Student: What is the starting design, and how does it sit?

Tutor: It is a nanobody against an M15 family peptidase from Actinomycetes, possibly a single domain of that enzyme.

Target: MCEHPTPAHHLGRRGLLLGAGAGTLGLGLAATGLADPLVAGAASGTSQNGWYAADDMVARNMINQEFAAGGVRFPAGVRRKAPTVILGYVARQFHRHVEPLRNPGCWGYNYRPVTGGTELSNHASGTAIDCNAPQHPYGASGTFGRAQVREIRKILTFCEGTVRWGGDYNGTKDEMHFELNVGPNSPKIDRIVNKIKG

Starting nanobody: EVKLVESGGGLVQPGGSLRLSCAASGSTSGALRAGWYRQTPGKQRDLVADINTVGQAFYGDSVKGRFTISRDNTKNTVYLQMNSLKPEDTAVYYCYGVYSRYKLYWGQGTQVTVSS

Backbone model:
């Protein structure tokens, strides 16, 4: 009956969490027990691209909260090391060649399921960013002009498949969204990090 | 579908404190994040604080250590505690909320004035 896109990576649905299901949780936070998505505490799992995700990654110093491009910060940041380097390149090239980054509307780490699903968003592992989200709202398509899309394609081509743009999703578009498209053990990570630095 | 109403602004002397509130009403389920921006005349809005779904806060460099964002989900309200206020903190403070499908809502703004 319903079509469900196959996830590109492993899914860690159990042990996730959001306290939203019983109206709990815009607090996300206040329950006891494990394995139930309404339970607060050390919720964790694997985001769709295969990276470890947890609701306490800022407290564990796993997120670069200084993540910025073009003078614009991305609350609450991006996962340290390779994700910071790769998504930093994306954000800087977006700002320089696609359109200036603006406040508010640039965001990173947020421990939550994907919109309309139960799988952990790649924001939940700190491996995704949104760029100018109010100008490119979820579900809208064609929010970038042809020249802007050409510049996005140059960014994606430079990254050699390690970054996916939400404008390329099958089904509902997410045109503000950029994410790592490889898991943490991909040999492409070091290659692209060196390409960016070099 | 969401309405945000700020309160708590006003005039205060340097070194003083204020607490801003941002109460949300309407279709408030599905909150993704909330925060505060401030704007002085002729400038773009400046990020003051942001809080995500699990209560993790982010602060702009000029307010870190002096301001605290928090929320009470039972009241659908976000707070900004502002301590050690300086004349440079004088601005209109706007709360925002981001809800399902990345719908962004703004409050009307509340004036904070820090002067002798």
């Amino acid at each position: 009956m319903c079509e469900h896109p196959t996830p590109a990576h492993h899914l860690g649905r159990r042990g996730l969490l959001l306290g939203a299901g019983a109206g709990t949780l815009g607090l996300g936070l206040a329950a006891t027990g494990l394995a139930d998505p309404l339970v607060a505490g050390a919720a964790s799992g694997t985001s769709q691209n295969g990276w470890y995700a947890a609701d306490d990654m800022v407290a564990r110093n796993m997120i670069n909260q200084e993540f910025a491009a073009g003078g614009v910060r991305f609350p609450a940041g991006v996962r340290r090391k390779a994700p910071t380097v790769i998504l930093g390149y994306v954000a800087r090239q977006f700002h320089r060649h696609v359109e200036p980054l603006r406040n508010p509307g640039c965001w990173g780490y947020n421990y939550r399921p994907v919109t309309g699903g139960t799988e952990l968003s790649n924001h939940a592992s700190g491996t995704a960013i949104d760029c100018n989200a109010p100008q490119h709202p979820y579900g809208a398509s064609g929010t970038f002009g042809r020249a802007q899309v050409r510049e996005i394609r140059k960014i994606l081509t430079f990254c050699e498949g390690t970054v996916r743009w939400g404008g390329d999703y099958n089904g509902t578009k997410d045109e503000m969204h950029f994410e790592l498209n490889v898991g943490p053990n991909s040999p492409k990570i070091d290659r692209i990090v060196n390409k960016i630095k070099g | 579908e969401v309405k945000l109403v700020e309160s708590g602004g006003g005039l205060v002397q340097p070194g003083g404190s204020l607490r801003l509130s941002c109460a949300a009403s309407g279709s408030t389920s599905g909150a993704l994040r909330a925060g505060w921006y401030r704007q002085t005349p002729g400038k773009q809005r400046d990020l003051v604080a942001d809080i995500n779904t699990v209560g993790q806060a982010f602060y702009g460099d000029s307010v870190k250590g002096r301001f605290t964002i928090s929320r009470d989900n039972t009241k659908n309200t976000v707070y900004l505690q502002m301590n050690s206020l300086k004349p440079e903190d004088t601005a209109v403070y706007y709360c925002y909320g981001v809800y399902s499908r990345y719908k962004l809502y703004w409050g009307q703004g509340t004036q904070v004035t820090v002067s002798s």

Numbering is sequential along each chain. All structures and binding outcomes here are predictions from modeled complexes, not measurements.

The nanobody meets mostly loops. Its Arg33, Val98 and Tyr102 gather around target Trp107, while CDR2 reaches target Pro75 and the stretch from Tyr109 to Tyr111. Framework residues Tyr37 and Trp106 rest on target Pro104. Each trial mutates the incumbent, the best nanobody so far.

Student: What does arginine 33 to threonine do in CDR1?

Tutor: It ranks far lower. Arginine lies against target Trp107, and with threonine no reliable pose emerges. A short, neutral side chain probably cannot replace a long cation beside that ring.

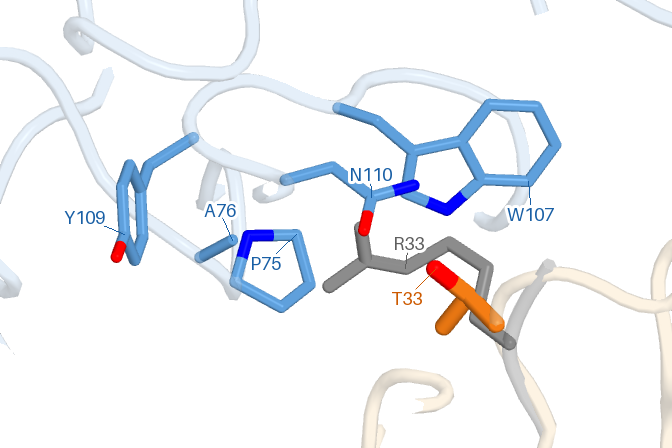
Arginine 33 to threonine near target Trp107, with the old side chain gray, the new one orange and target residues blue. In every panel, a dashed line is a polar contact in that particular model; the description keeps to bonds found in a majority of the models.

Student: And leucine 104 to tryptophan, in CDR3?

Tutor: Predicted binding is greatly reduced. Leucine contacts target Pro134, whereas the variant has no dependable placement. The double ring may be too bulky there.

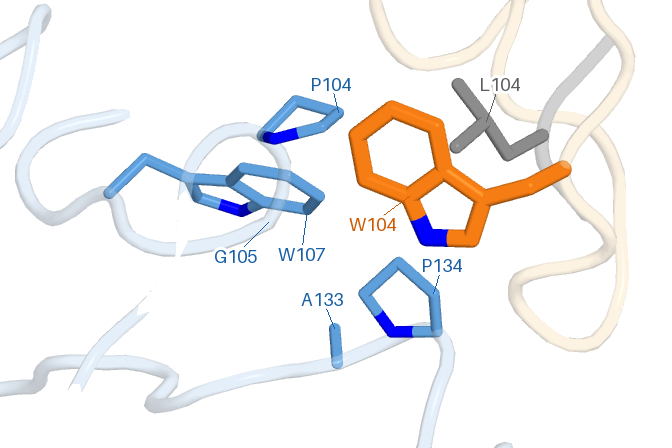
Leucine 104 to tryptophan beside target Pro104 and Pro134.

Student: What about tyrosine 96 to arginine, at the base of CDR3?

Tutor: That ranks much worse. Tyrosine only grazes target Trp107, yet arginine leaves the pose uncertain. So light a contact doesn't explain the drop; the ring might support the nanobody's own structure.

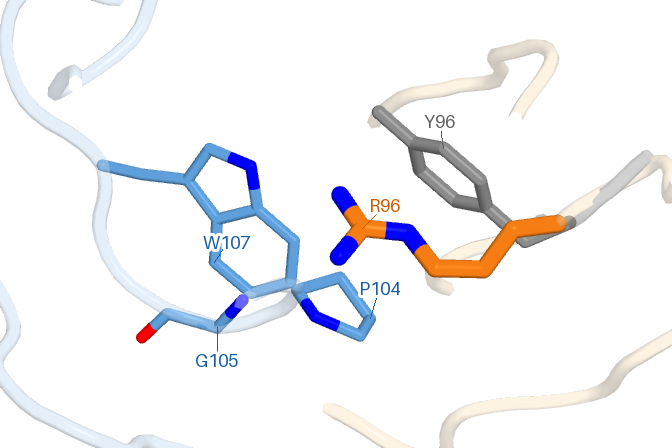
Tyrosine 96 to arginine, overlaid on the earlier pose near target Pro104 and Trp107.

Student: How does aspartate 50 to methionine fare in CDR2?

Tutor: It is predicted to bind far more weakly. Aspartate sits against target Pro75, and methionine yields no convincing pose. Despite the nonpolar neighbor, this spot may need something short or charged.

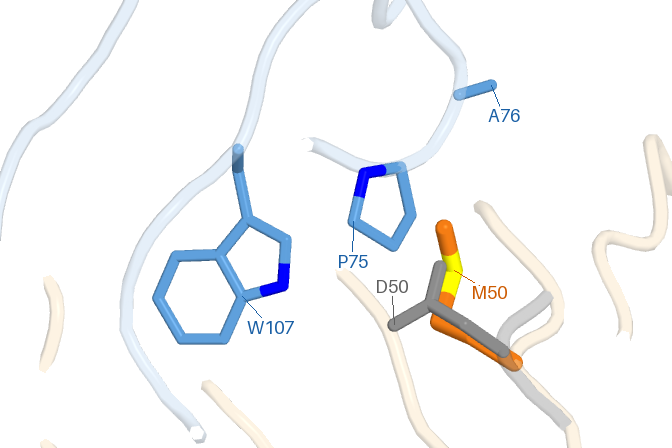
Aspartate 50 to methionine, overlaid on the earlier pose near target Pro75 and Trp107.

Student: And threonine 28 to isoleucine, in CDR1?

Tutor: It ranks higher and becomes the incumbent. Neither side chain holds a steady target contact, so the effect is presumably indirect. The pose shifts: nanobody Phe58 gains target Ala76 and the Arg45 backbone hydrogen-bonds to target Asn103, while nanobody Tyr102 leaves target Trp107 and Asp130.

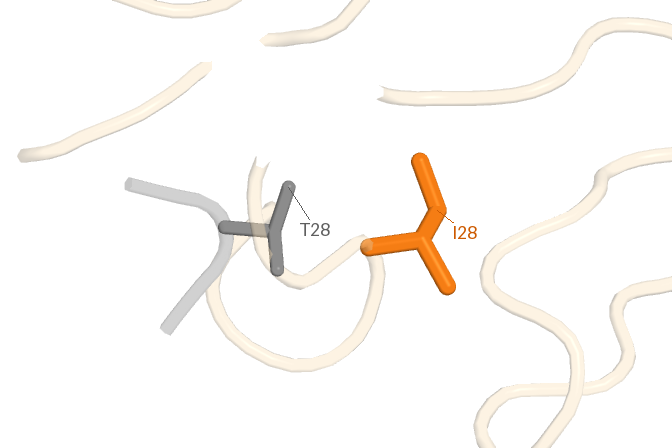
Threonine 28 to isoleucine, with the old binder overlaid on the new pose and no target residue close enough to draw.

Student: What comes of alanine 57 to threonine, in CDR2?

Tutor: Predicted binding is reduced. Neither residue engages the target steadily, but the nanobody moves. Its Tyr102 regains those earlier contacts, while Asn52 loses a hydrogen bond to target Asn110 and Arg101 a salt bridge to target Asp174. Those losses may outweigh the gains.

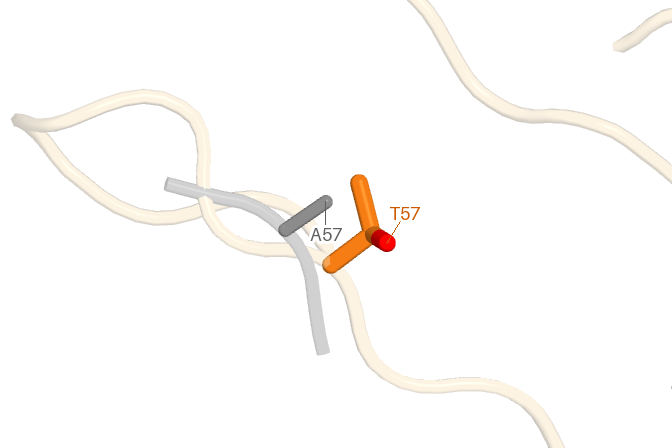
Alanine 57 to threonine, with no target residue close enough to draw.

Student: Suppose arginine 101 goes to glycine, in CDR3?

Tutor: The variant ranks lower. Arginine forms salt bridges with target Glu3 and Asp174 and hydrogen-bonds to the target's Met1 backbone. Glycine merely brushes target Pro137 in a shifted pose. Lost contacts or a looser loop could be responsible.

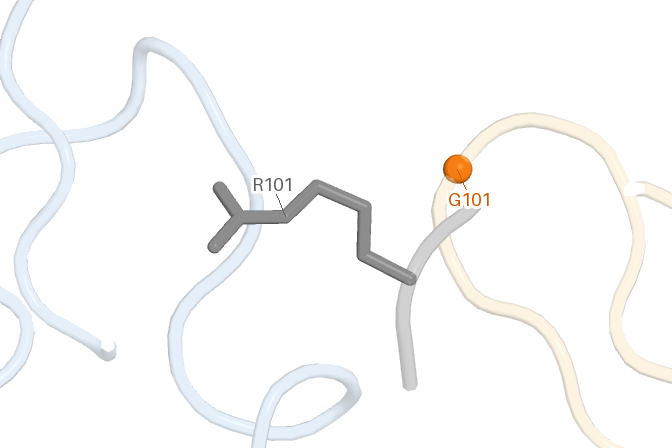
Arginine 101 to glycine, with the old binder overlaid on the new pose and no target residue close enough to draw.

Student: What about phenylalanine 58 to tyrosine in CDR2, with valine 98 to isoleucine and tyrosine 99 to leucine in CDR3?

Tutor: Together they rank worse. Tyr58 keeps target Ala76, adds Pro75, and hydrogen-bonds to target Arg73 and the Gln65 backbone. Position 98 stays on target Trp107, and 99 has no lasting contact either way. Elsewhere, nanobody Gln56 loses target Tyr109 and Arg101 loses target Asp174. No single mutation can be blamed, but extra hydrogen bonds evidently guarantee nothing.

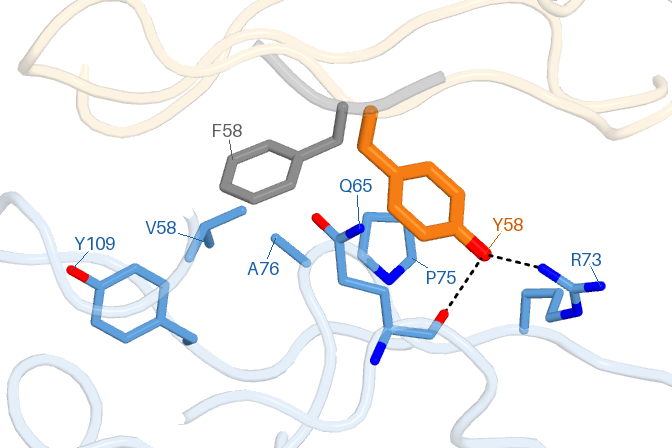
Phenylalanine 58 to tyrosine among target Gln65, Arg73, Pro75 and Ala76.

Student: And tyrosine 102 to tryptophan, in CDR3?

Tutor: Predicted binding is improved, so tryptophan joins Ile28 in the incumbent. Tyrosine touches target Ala133, Pro137 and Tyr138. Tryptophan keeps the first two and reaches target Cys2, Trp107 and Met176, suggesting that a broader ring fills this largely nonpolar patch better. As the pose shifts, nanobody Asp50 gains a hydrogen bond to target Trp107, though Arg101 loses its bridge to target Asp174.

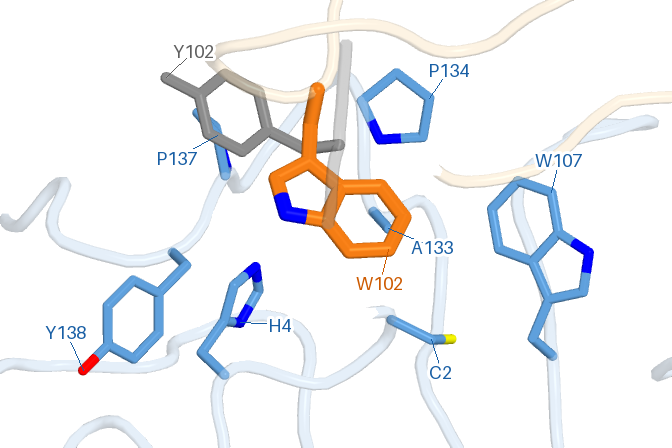
Tyrosine 102 to tryptophan among target Trp107, Ala133, Pro137 and Tyr138.

Student: How about leucine 32 to valine, in CDR1?

Tutor: It ranks far lower. Leucine's contact with target Met1 disappears, as does nanobody Tyr96's with target Pro104. Valine is shorter and branches near the backbone, which might reshape the loop.

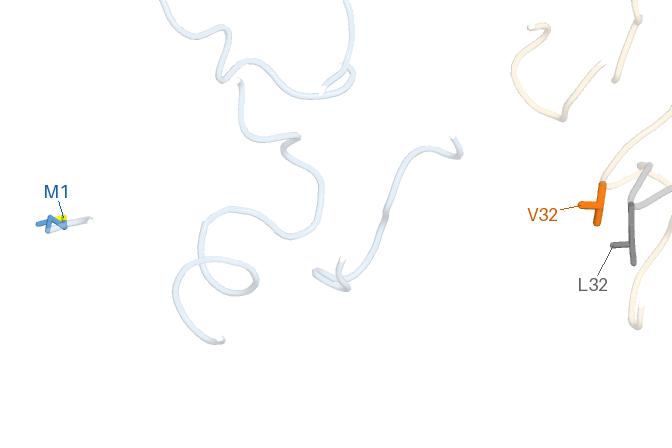
Leucine 32 to valine near target Met1.

Student: What does leucine 104 to phenylalanine give?

Tutor: Much weaker predicted binding. Leucine now nestles against target Pro104 and Pro134, and phenylalanine finds no settled pose. Together with the tryptophan result, this suggests too little room for an aromatic ring.

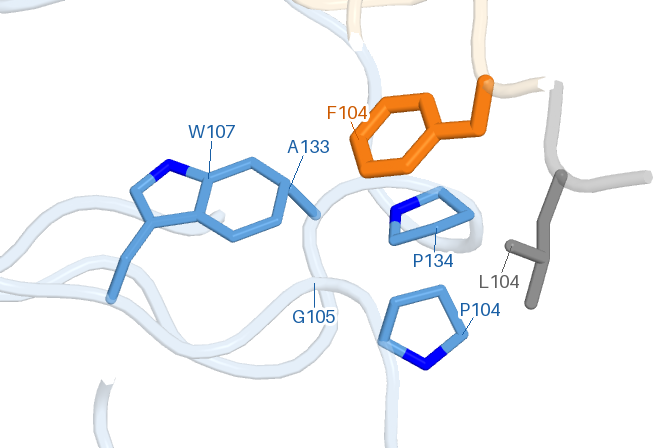
Leucine 104 to phenylalanine beside target Pro104 and Pro134.

Student: And arginine 101 to valine?

Tutor: That ranks far worse. In this incumbent arginine only skims target Pro137, as does valine, and nanobody Trp102 even gains target Tyr138. The contacts don't account for it. Since glycine also ranks lower, arginine's charge or its influence on loop shape may matter.

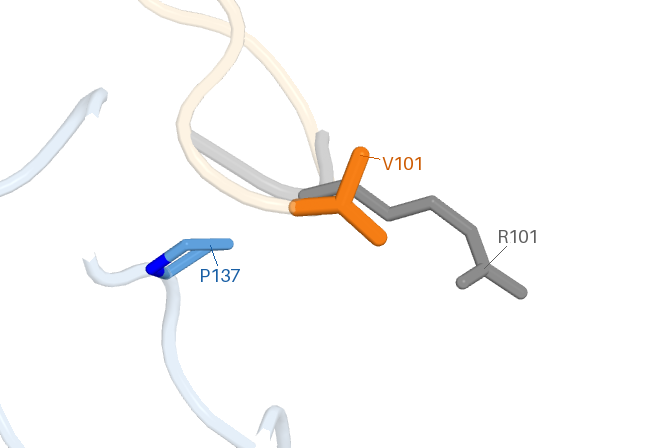
Arginine 101 to valine near target Pro137.

Student: What happens with arginine 33 to tyrosine?

Tutor: Predicted binding is sharply reduced. Tyrosine keeps the contact with target Trp107 and adds a hydrogen bond to target Asn110, so touching the ring seems insufficient. Both threonine and tyrosine remove the positive charge, which hints at a cation–π interaction.

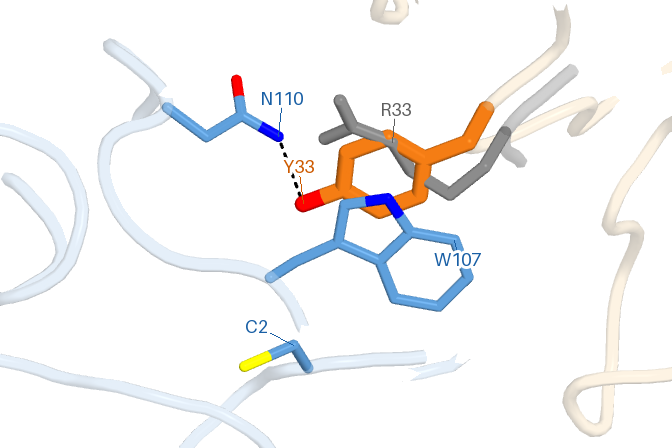
Arginine 33 to tyrosine near target Trp107 and Asn110.

Student: What about leucine 32 to methionine, valine 54 to glycine and valine 98 to isoleucine, across all three CDRs?

Tutor: The combination ranks higher, and all three enter the incumbent. Val54 only grazes target Tyr111 and Pro113, whereas Gly54 hydrogen-bonds through its backbone to target Asn110. Nanobody Thr53 also bonds to that asparagine, and Asn52 to the target's Tyr109 backbone. Glycine may let CDR2 settle closer, but no mutation is isolated. Ile98, also present in the lower-ranking triple, stays on target Trp107.

Meanwhile, nanobody Tyr37 loses target Asn103, and Asp50 its hydrogen bond to target Trp107. Met32 gives up target Met1, so losing that contact is unlikely to explain the Val32 result alone.

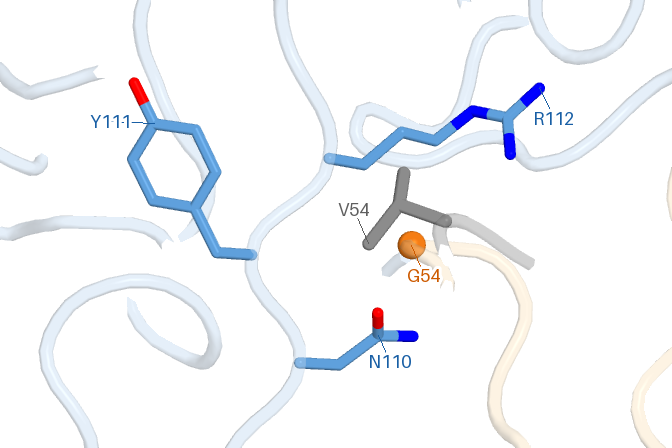
Valine 54 to glycine near target Asn110, Tyr111 and Arg112, with the old binder overlaid on the new pose.

Student: And asparagine 52 to phenylalanine, in CDR2?

Tutor: It is predicted to bind much more weakly, with no trustworthy pose. Asparagine lies against target Asn110 and bonds to the target's Tyr109 backbone. Phenylalanine's side chain cannot make that bond and probably crowds the site.

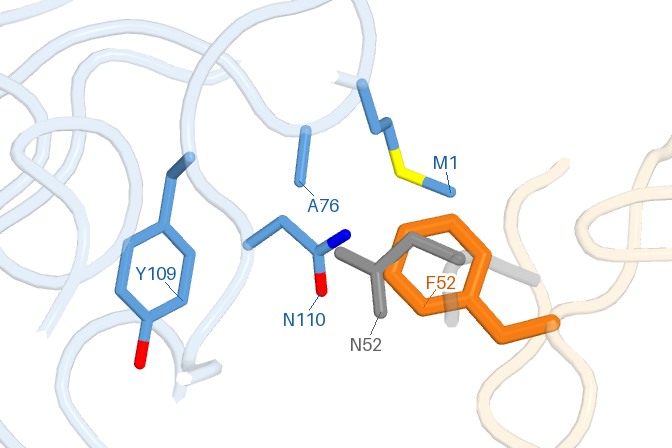
Asparagine 52 to phenylalanine near target Tyr109 and Asn110.

Student: How does serine 29 to phenylalanine do in CDR1?

Tutor: It ranks far lower. Neither residue makes steady target contact, but the pose shifts and nanobody Asn52 and Thr53 lose their hydrogen bonds to target Tyr109 and Asn110. The ring may disturb CDR2 indirectly.

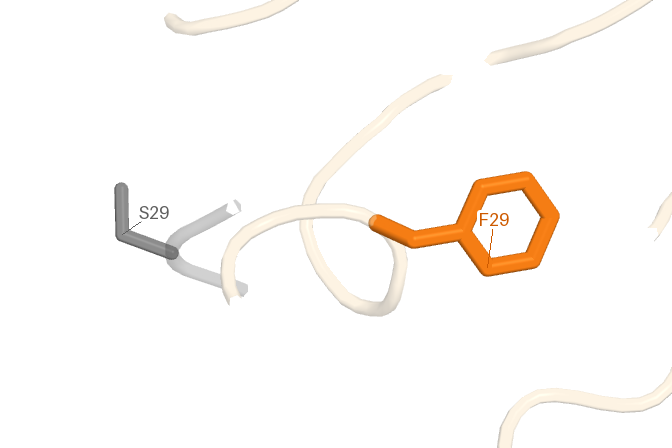
Serine 29 to phenylalanine, with the old binder overlaid on the new pose and no target residue close enough to draw.

Student: Which design comes out best overall?

Tutor: The one carrying Ile28, Met32, Gly54, Ile98 and Trp102. It ranks far higher than the start, with a confidently predicted interface.

Final nanobody: EVKLVESGGGLVQPGGSLRLSCAASGSISGAMRAGWYRQTPGKQRDLVADINTGGQAFYGDSVKGRFTISRDNTKNTVYLQMNSLKPEDTAVYYCYGIYSRWKLYWGQGTQVTVSS

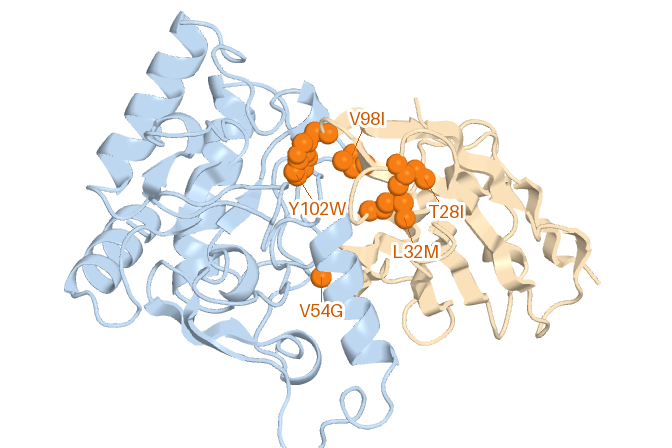
The final complex, with the target pale blue, the binder pale orange and side chains that differ from the start as orange spheres.

Student: So what does this target want from a binder?

Tutor: The predictions favor arginine at nanobody position 33 and an aliphatic residue at 98 against target Trp107, with tryptophan at 102 across target Ala133, Pro137 and Met176. Around target Pro104 they favor Tyr96 and a compact Leu104, flanked by Tyr37 and Trp106. In CDR2, small or polar residues at 52 to 54 hydrogen-bond with target Tyr109 and Asn110, while Asp50 and Phe58 cover target Pro75. Nanobody Asp61 pairs with target Arg73.

They disfavor aromatic rings at nanobody positions 29, 52 and 104, valine at 32, threonine at 57, methionine at 50, arginine at 96, and removing the arginines at 33 or 101. Positions without steady contact count too: isoleucine is favored at 28, apparently through how the whole nanobody sits.